The target was a glutaredoxin domain-containing protein from Planctomycetota.

Target sequence: MITHKIKVFCTPFCPKCNQLLAYLNKKKVDYTSYDIDKDDNARKEVVRIIGSDDIESLDKLPIVVVGDKVVYGFDKKEIDKYLR

Starting minibinder sequence: QTLMERYEQLMERILDELSRKDYKRLYKLQRDFRHLADKDMKAAGEKLRQIKELLKERGFSDEYLAEFIYNMLKLIMPEEQFKIYEKVFNEVMN

Predicted structure:
């Protein structure tokens, strides 16, 4: 059985990132968070996903990856689809 | 109220009032501060000063800035590092 790992790309400076992580913790979801300020590979992955270097606006964060699917921001309805 | 919740409140009001260009400048300064904090305390302090000046130019009060920067430091720093940076904070805000 294949399970999709949930990856979350964040910075502590982003309020929506902090809200998402709190929500996932409350739901006891198994995820890995990546710190795009300190993890160069995570930052490169976000640049690849977004298709540009313009990550510094914070408006696309958090980036949530579930298998081959990407969810931008704290989109609770979309994220909830992957929590079952 | 948690440190994360207080930082969020202060930051969301800042984001409501900043242009997108200023928002990018702010995050770049915050990220630069975080990179320098372990390496060069004088340069890191200059980034805090630049954050203060950016937001002051946009009309935020000294009291608001003190609270924002203080909570930002507590959010991103372990306690031992924060104790060191408390003196830098006092110098920047005075």
């Amino acid at each position: 059985m294949i399970t999709h790992k949930i990856k979350v790309f964040c910075t502590p400076f982003c309020p929506k990132c902090n809200q998402l992580l709190a929500y996932l913790n409350k739901k006891k979801v198994d995820y890995t968070s990546y710190d795009i300020d300190k993890d160069d590979n995570a930052r490169k992955e976000v640049v690849r996903i977004i298709g540009s270097d313009d990550i510094e606006s914070l408006d696309k964060l958090p980036i949530v990856v579930v298998g081959d699917k990407v969810v931008y921001g704290f989109d609770k309805k979309e994220i909830d689809k992957y929590l079952r | 109220q948690t440190l994360m919740e207080r930082y969020e409140q202060l930051m969301e009001r800042i984001l409501d009032e900043l242009s997108r260009k200023d928002y990018k400048r702010l995050y770049k300064l915050q990220r630069d501060f975080r990179h320098l904090a372990d390496k060069d305390m004088k340069a890191a302090g200059e980034k805090l000063r630049q954050i203060k000046e950016l937001l002051k130019e946009r009309g935020f009060s000294d009291e608001y800035l003190a609270e924002f920067i203080y909570n930002m430091l507590k959010l991103i720093m372990p306690e031992e590092q924060f104790k060191i940076y408390e003196k830098v904070f006092n110098e920047v805000m005075n």

All structures and effects on binding described here were computed, not measured.

The first variant changed the binder's arginine 34 to valine. On helix 2, the arginine had formed salt bridges with target Asp35 and Asp37 and rested against Pro12, Phe13 and Lys38. The predicted verdict was a large loss, and the starting design remained the running best. The variant could not be placed reliably on the target, so its contacts were unknown, but a short, uncharged valine could not have supplied those salt bridges.

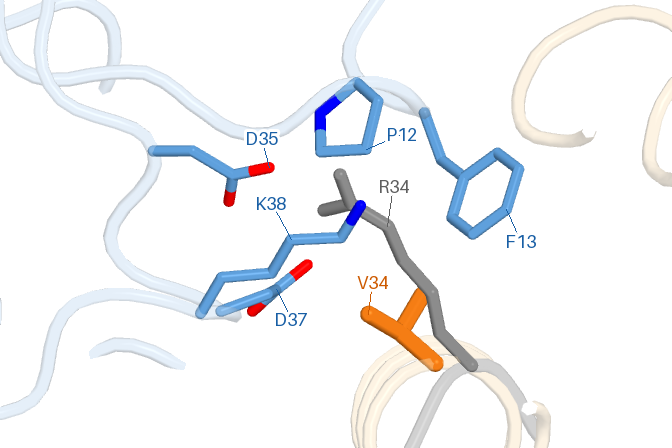
Arginine 34 (gray) to valine (orange), with target Pro12, Phe13, Asp35, Asp37 and Lys38 in blue. Only one of the repeated predictions is pictured each time, with dashes for its possible hydrogen bonds; a bond that most other predictions lack is treated as absent in the text.

Mutating lysine 28 to arginine altered a helix 2 residue that had only grazed target Glu56. Predicted binding improved, and this variant became the running best. Arg28 lay against Glu56 and formed a salt bridge with it. Since the charge was unchanged, the gain probably came from the reach and broad guanidinium group of arginine.

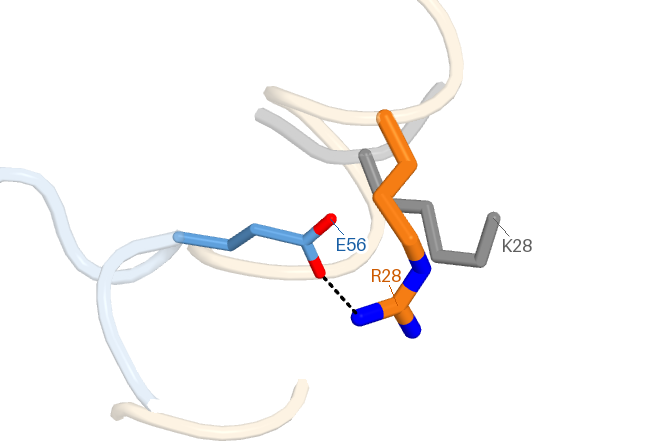
Lysine 28 to arginine, beside target Glu56.

With Arg28 carried forward, the next mutation was lysine 24 to asparagine. This helix 2 lysine had made a salt bridge with target Asp54 and touched Glu56 and Ser57. With asparagine in place, modelled binding fell sharply. Asn24 scarcely reached those residues, and binder Arg20 lost its hydrogen bond and packing with target Ser57. The acidic loop appeared to need a longer, positive side chain.

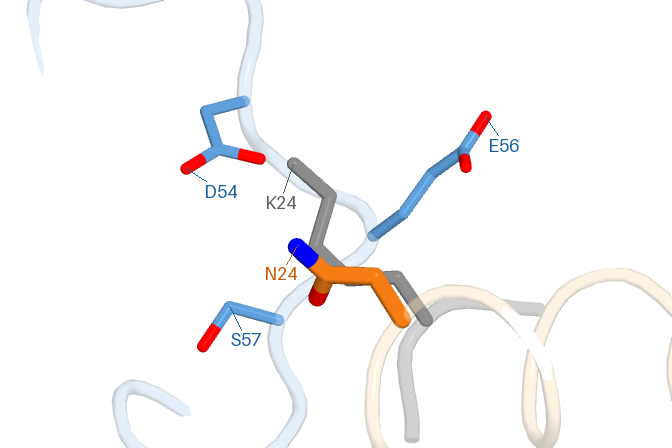
Lysine 24 to asparagine, with target Asp54, Glu56 and Ser57.

Arginine 34 to valine was then tried in the Arg28 background, where Arg34 still paired with target Asp35 and Asp37. The mutation was predicted to strongly disfavor complex formation. Again no dependable bound arrangement emerged, suggesting that the added salt bridge at position 28 could not make up for removing Arg34.

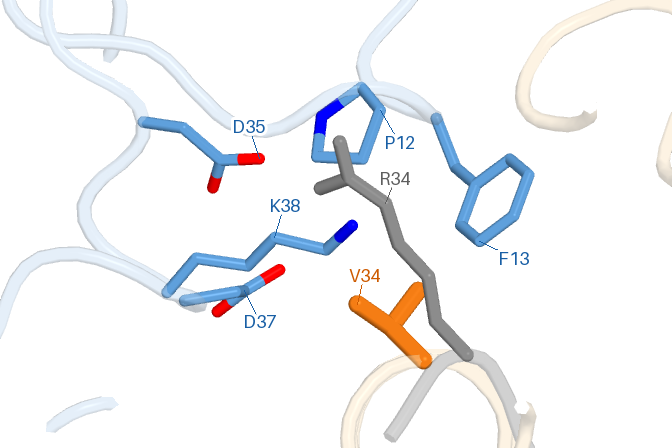
Arginine 34 to valine, with target Pro12, Phe13, Asp35, Asp37 and Lys38.

One helical turn away, arginine 31 was changed to methionine. The arginine had leaned on target Asp37 and formed a salt bridge with Glu56. Against the target, the methionine form was predicted to perform far worse than the running best. Met31 touched target Asp37 and Arg43 but could not pair with Glu56. Losing a positive charge between acidic residues was the likely cost, even though binder Arg20 gained a salt bridge to target Asp59.

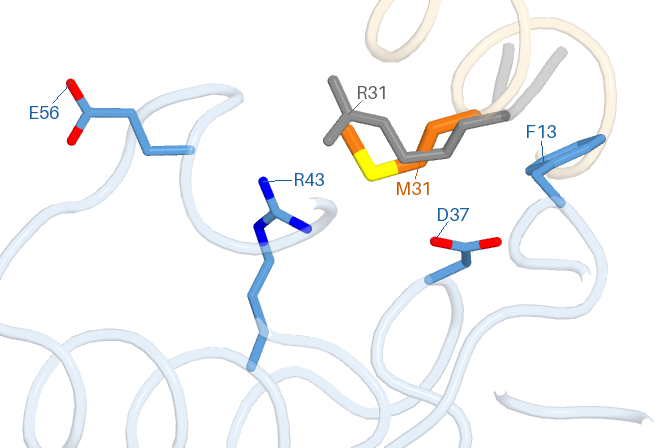
Arginine 31 to methionine, with target Phe13, Asp37, Arg43 and Glu56.

On helix 1, methionine 11 to serine shortened a side chain that had rested on target Pro15. Once mutated, the binder was expected to hold the target about as before, and the running best kept its methionine. Ser11 still touched Pro15, although binder Met4 lost contact with target Ala22. A small residue was apparently enough here.

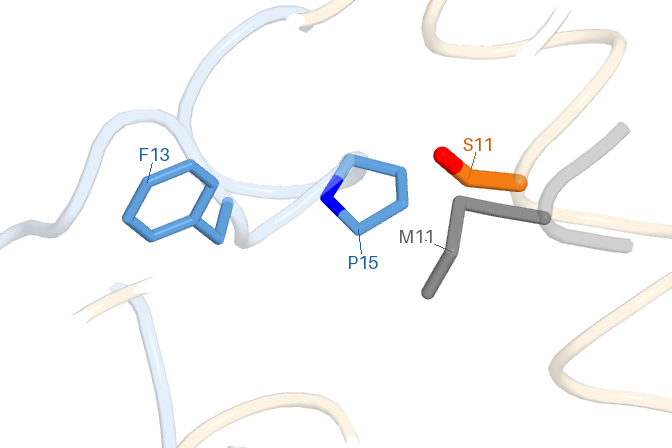
Methionine 11 to serine, near target Phe13 and Pro15.

Arginine 34 to tyrosine put an aromatic ring in place of the charged partner of target Asp35 and Asp37. The computed verdict was a large loss. Tyr34 hydrogen-bonded to Asp35 and contacted target Pro12, Asp37 and Lys38, while binder Arg20 lost its salt bridge to target Asp54. A neutral hydrogen bond seemed a poor substitute for charge pairing with the aspartates.

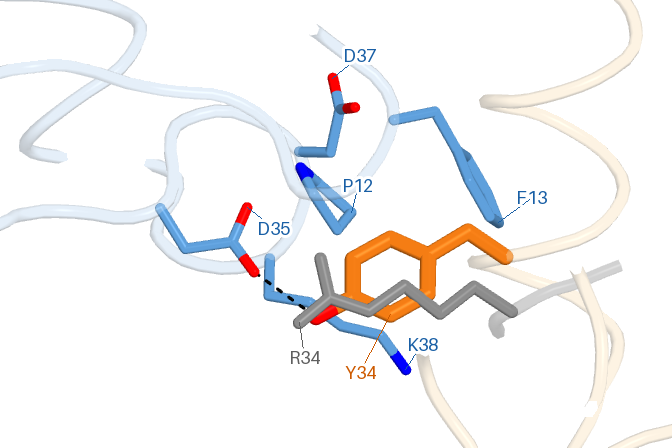
Arginine 34 to tyrosine, with target Pro12, Phe13, Asp35, Asp37 and Lys38.

The next variant changed glutamate 8 to asparagine on helix 1. The glutamate had touched target Pro15 and hydrogen-bonded to Gln19. In terms of predicted binding, the variant was improved, and it became the running best. Asn8 hydrogen-bonded to target Asn18 and to the backbone of Pro15. Binder Glu12 took over the bond to Gln19, and both it and binder Leu15 settled against Pro15. Unlike a carboxylate, an amide can donate a hydrogen bond to a backbone carbonyl, which plausibly explained the better fit.

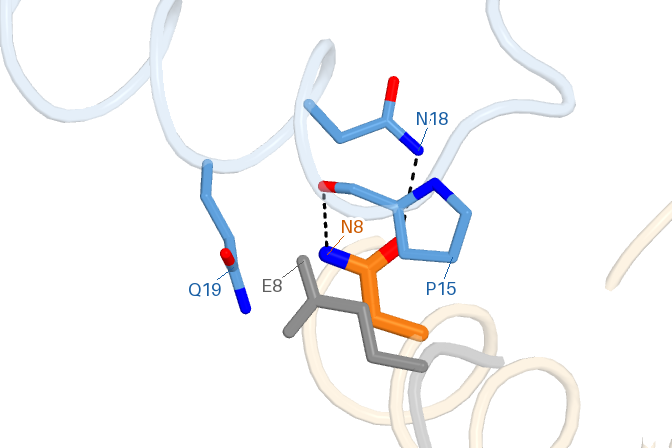
Glutamate 8 to asparagine, with target Pro15, Asn18 and Gln19.

In the binder now carrying Asn8 and Arg28, lysine 24 to leucine replaced the side chain that paired with target Asp54 and lay along Glu56 and Ser57. With leucine in place, predicted binding fell. Leu24 instead met target Ile55 and Leu58, and binder Arg20 lost its links to Asp54 and Ser57. The new hydrophobic contacts apparently did not repay the loss of this polar network.

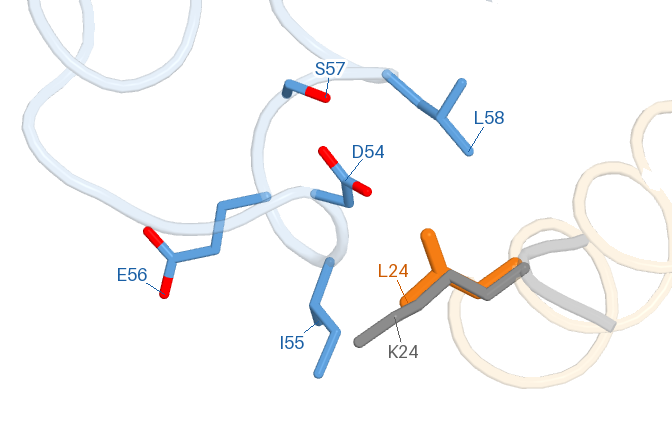
Lysine 24 to leucine, beside the target stretch from Asp54 to Leu58.

Arginine 34 to alanine trimmed the partner of target Asp35 and Asp37 to a methyl group. In the prediction, this disfavored complex formation. Ala34 kept contact only with target Phe13, again pointing to the value of the salt bridges. The loss was milder than with valine or tyrosine, but the background differed, and the contacts did not explain the gap.

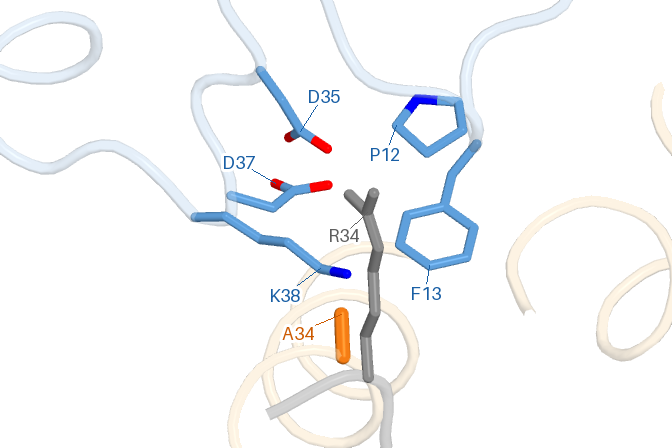
Arginine 34 to alanine, with target Pro12, Phe13, Asp35, Asp37 and Lys38.

Methionine 11 to leucine exchanged the flexible side chain on target Pro15 for a branched one. The leucine form was computed to perform worse than the running best. Leu11 still touched Pro15, but binder Tyr7 lost its hold on target Phe13, and binder Glu12 lost its hydrogen bond to target Gln19. The branched shape may have disturbed the seating of helix 1.

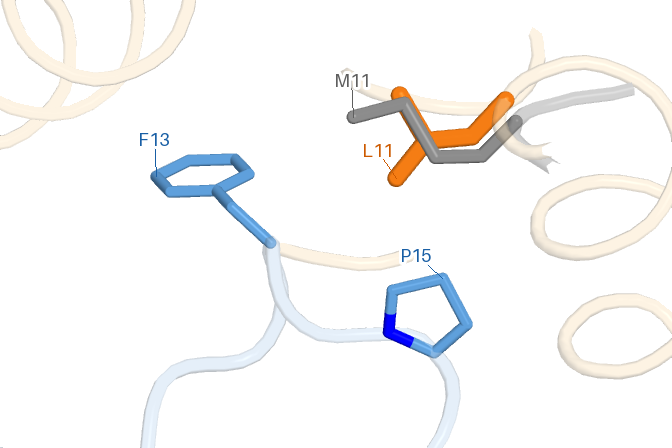
Methionine 11 to leucine, near target Phe13 and Pro15.

Lysine 24 to tyrosine returned to the residue that formed a salt bridge with target Asp54. Once it carried tyrosine, the binder was predicted to hold the target more loosely. Like leucine, Tyr24 lay against target Ile55 and Leu58, and binder Arg20 again gave up target Asp54 and Ser57. Charge seemed to matter more here than hydrophobic surface.

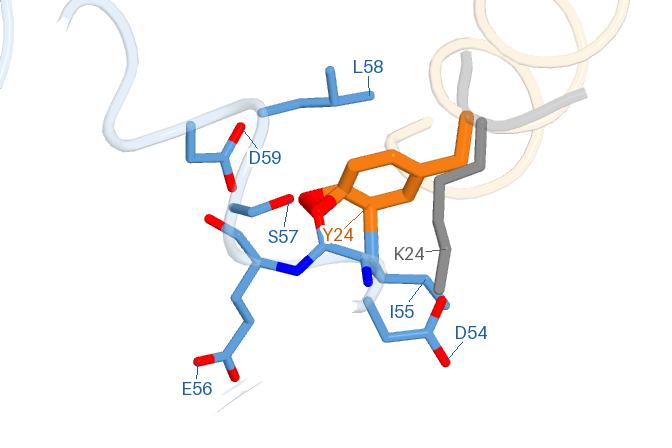
Lysine 24 to tyrosine, beside the target stretch from Asp54 to Asp59.

Methionine 11 to tyrosine introduced a ring where the methionine had met target Pro15. The modelled verdict was a loss. Tyr11 kept that contact, but binder Leu15 came away from the proline, and the bond between binder Glu12 and target Gln19 disappeared. The ring probably crowded its neighbors on the helix.

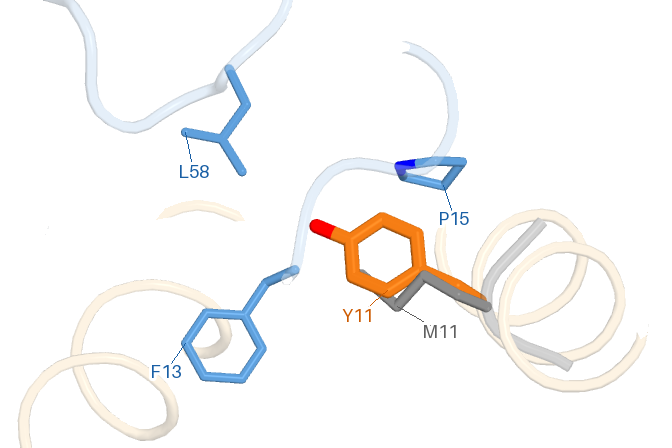
Methionine 11 to tyrosine, with target Phe13, Pro15 and Leu58.

Lysine 24 to asparagine was repeated with Asn8 present, the lysine still contacting target Asp54, Glu56 and Ser57. Predicted binding was impaired, though less severely than in the earlier background. Asn24 hydrogen-bonded to the backbone of Ser57, but binder Arg20 and Tyr23 no longer packed against that serine. The missing salt bridge to Asp54 remained a likely cause.

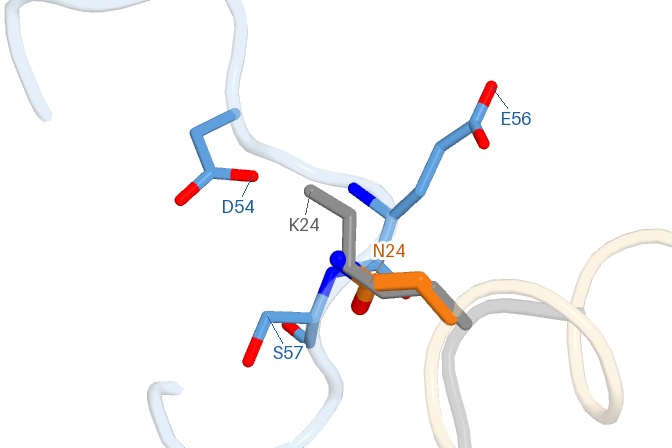
Lysine 24 to asparagine, with target Asp54, Glu56 and Ser57.

Methionine 11 to phenylalanine placed a ring without a hydroxyl at the contact with target Pro15. With phenylalanine in place, computed binding fell steeply. Phe11 touched the proline, but as with tyrosine, binder Leu15 lost that contact and binder Glu12 lost its bond to target Gln19. Crowding was again plausible, although the contacts did not show why this ring cost more.

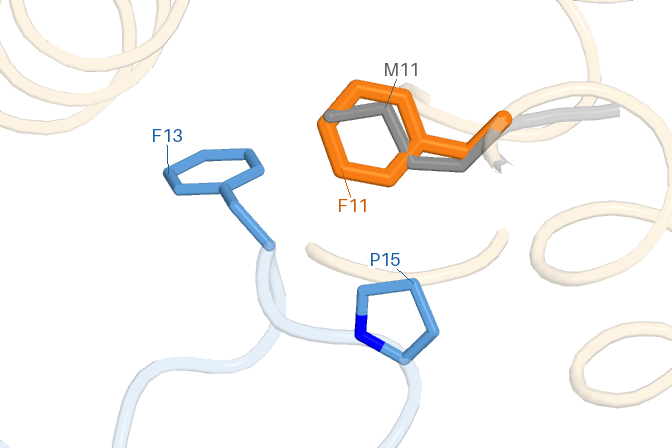
Methionine 11 to phenylalanine, near target Phe13 and Pro15.

Tyrosine 7 to arginine changed a helix 1 residue that had lain against target Phe13 and hydrogen-bonded to its backbone. The mutation was expected to disfavor complex formation. Arg7 only brushed target Phe13 and Asn18. Binder Asn8 also lost its bond to the backbone of target Pro15, and binder Glu12 let go of Pro15 and Gln19, suggesting that the tyrosine had helped position the helix.

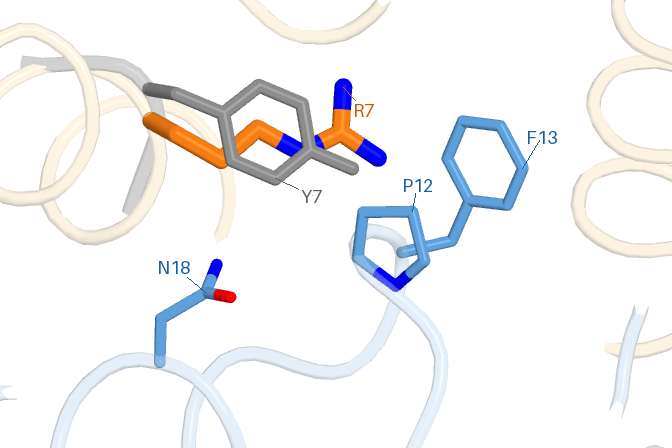
Tyrosine 7 to arginine, with target Pro12, Phe13 and Asn18.

The best design overall combined lysine 28 to arginine with glutamate 8 to asparagine. It was predicted to bind far better than the starting design, and its interface was modelled with confidence.

Final sequence: QTLMERYNQLMERILDELSRKDYKRLYRLQRDFRHLADKDMKAAGEKLRQIKELLKERGFSDEYLAEFIYNMLKLIMPEEQFKIYEKVFNEVMN

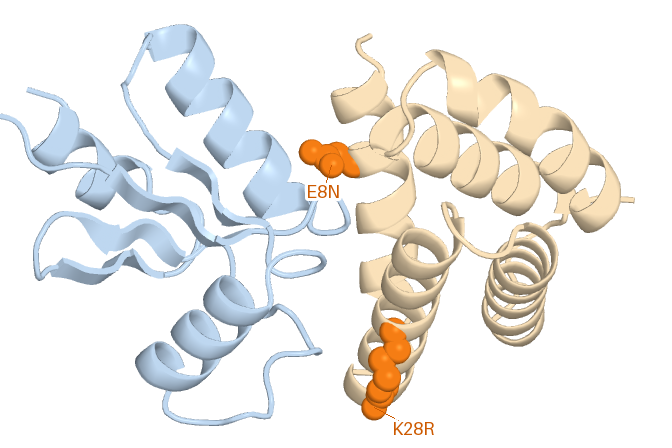
The final complex, with the target in pale blue, the binder in pale orange, and binder Asn8 and Arg28 as orange spheres.

Against this target, the predictions favored long, positive side chains along binder helix 2, facing the target's acidic residues. Arg34 paired with Asp35 and Asp37, Arg28 and Arg31 with Glu56, and Lys24 with Asp54. Every neutral replacement tried at positions 24, 31 and 34 fared worse, even those that made new contacts. Binder Arg20 and Tyr27 also engaged the target's loops, and Met72 and Ile76 covered target Phe13, but these positions were not varied.

On helix 1, the predictions favored close fit and well-placed hydrogen bonds: tyrosine at position 7 against target Phe13, asparagine at position 8 for target Asn18 and the Pro15 backbone, and methionine at position 11, where serine was tolerated before Asn8 was introduced. They argued against arginine at position 7, against leucine or an aromatic ring at position 11, and against trading the salt bridges of helix 2 for neutral contacts.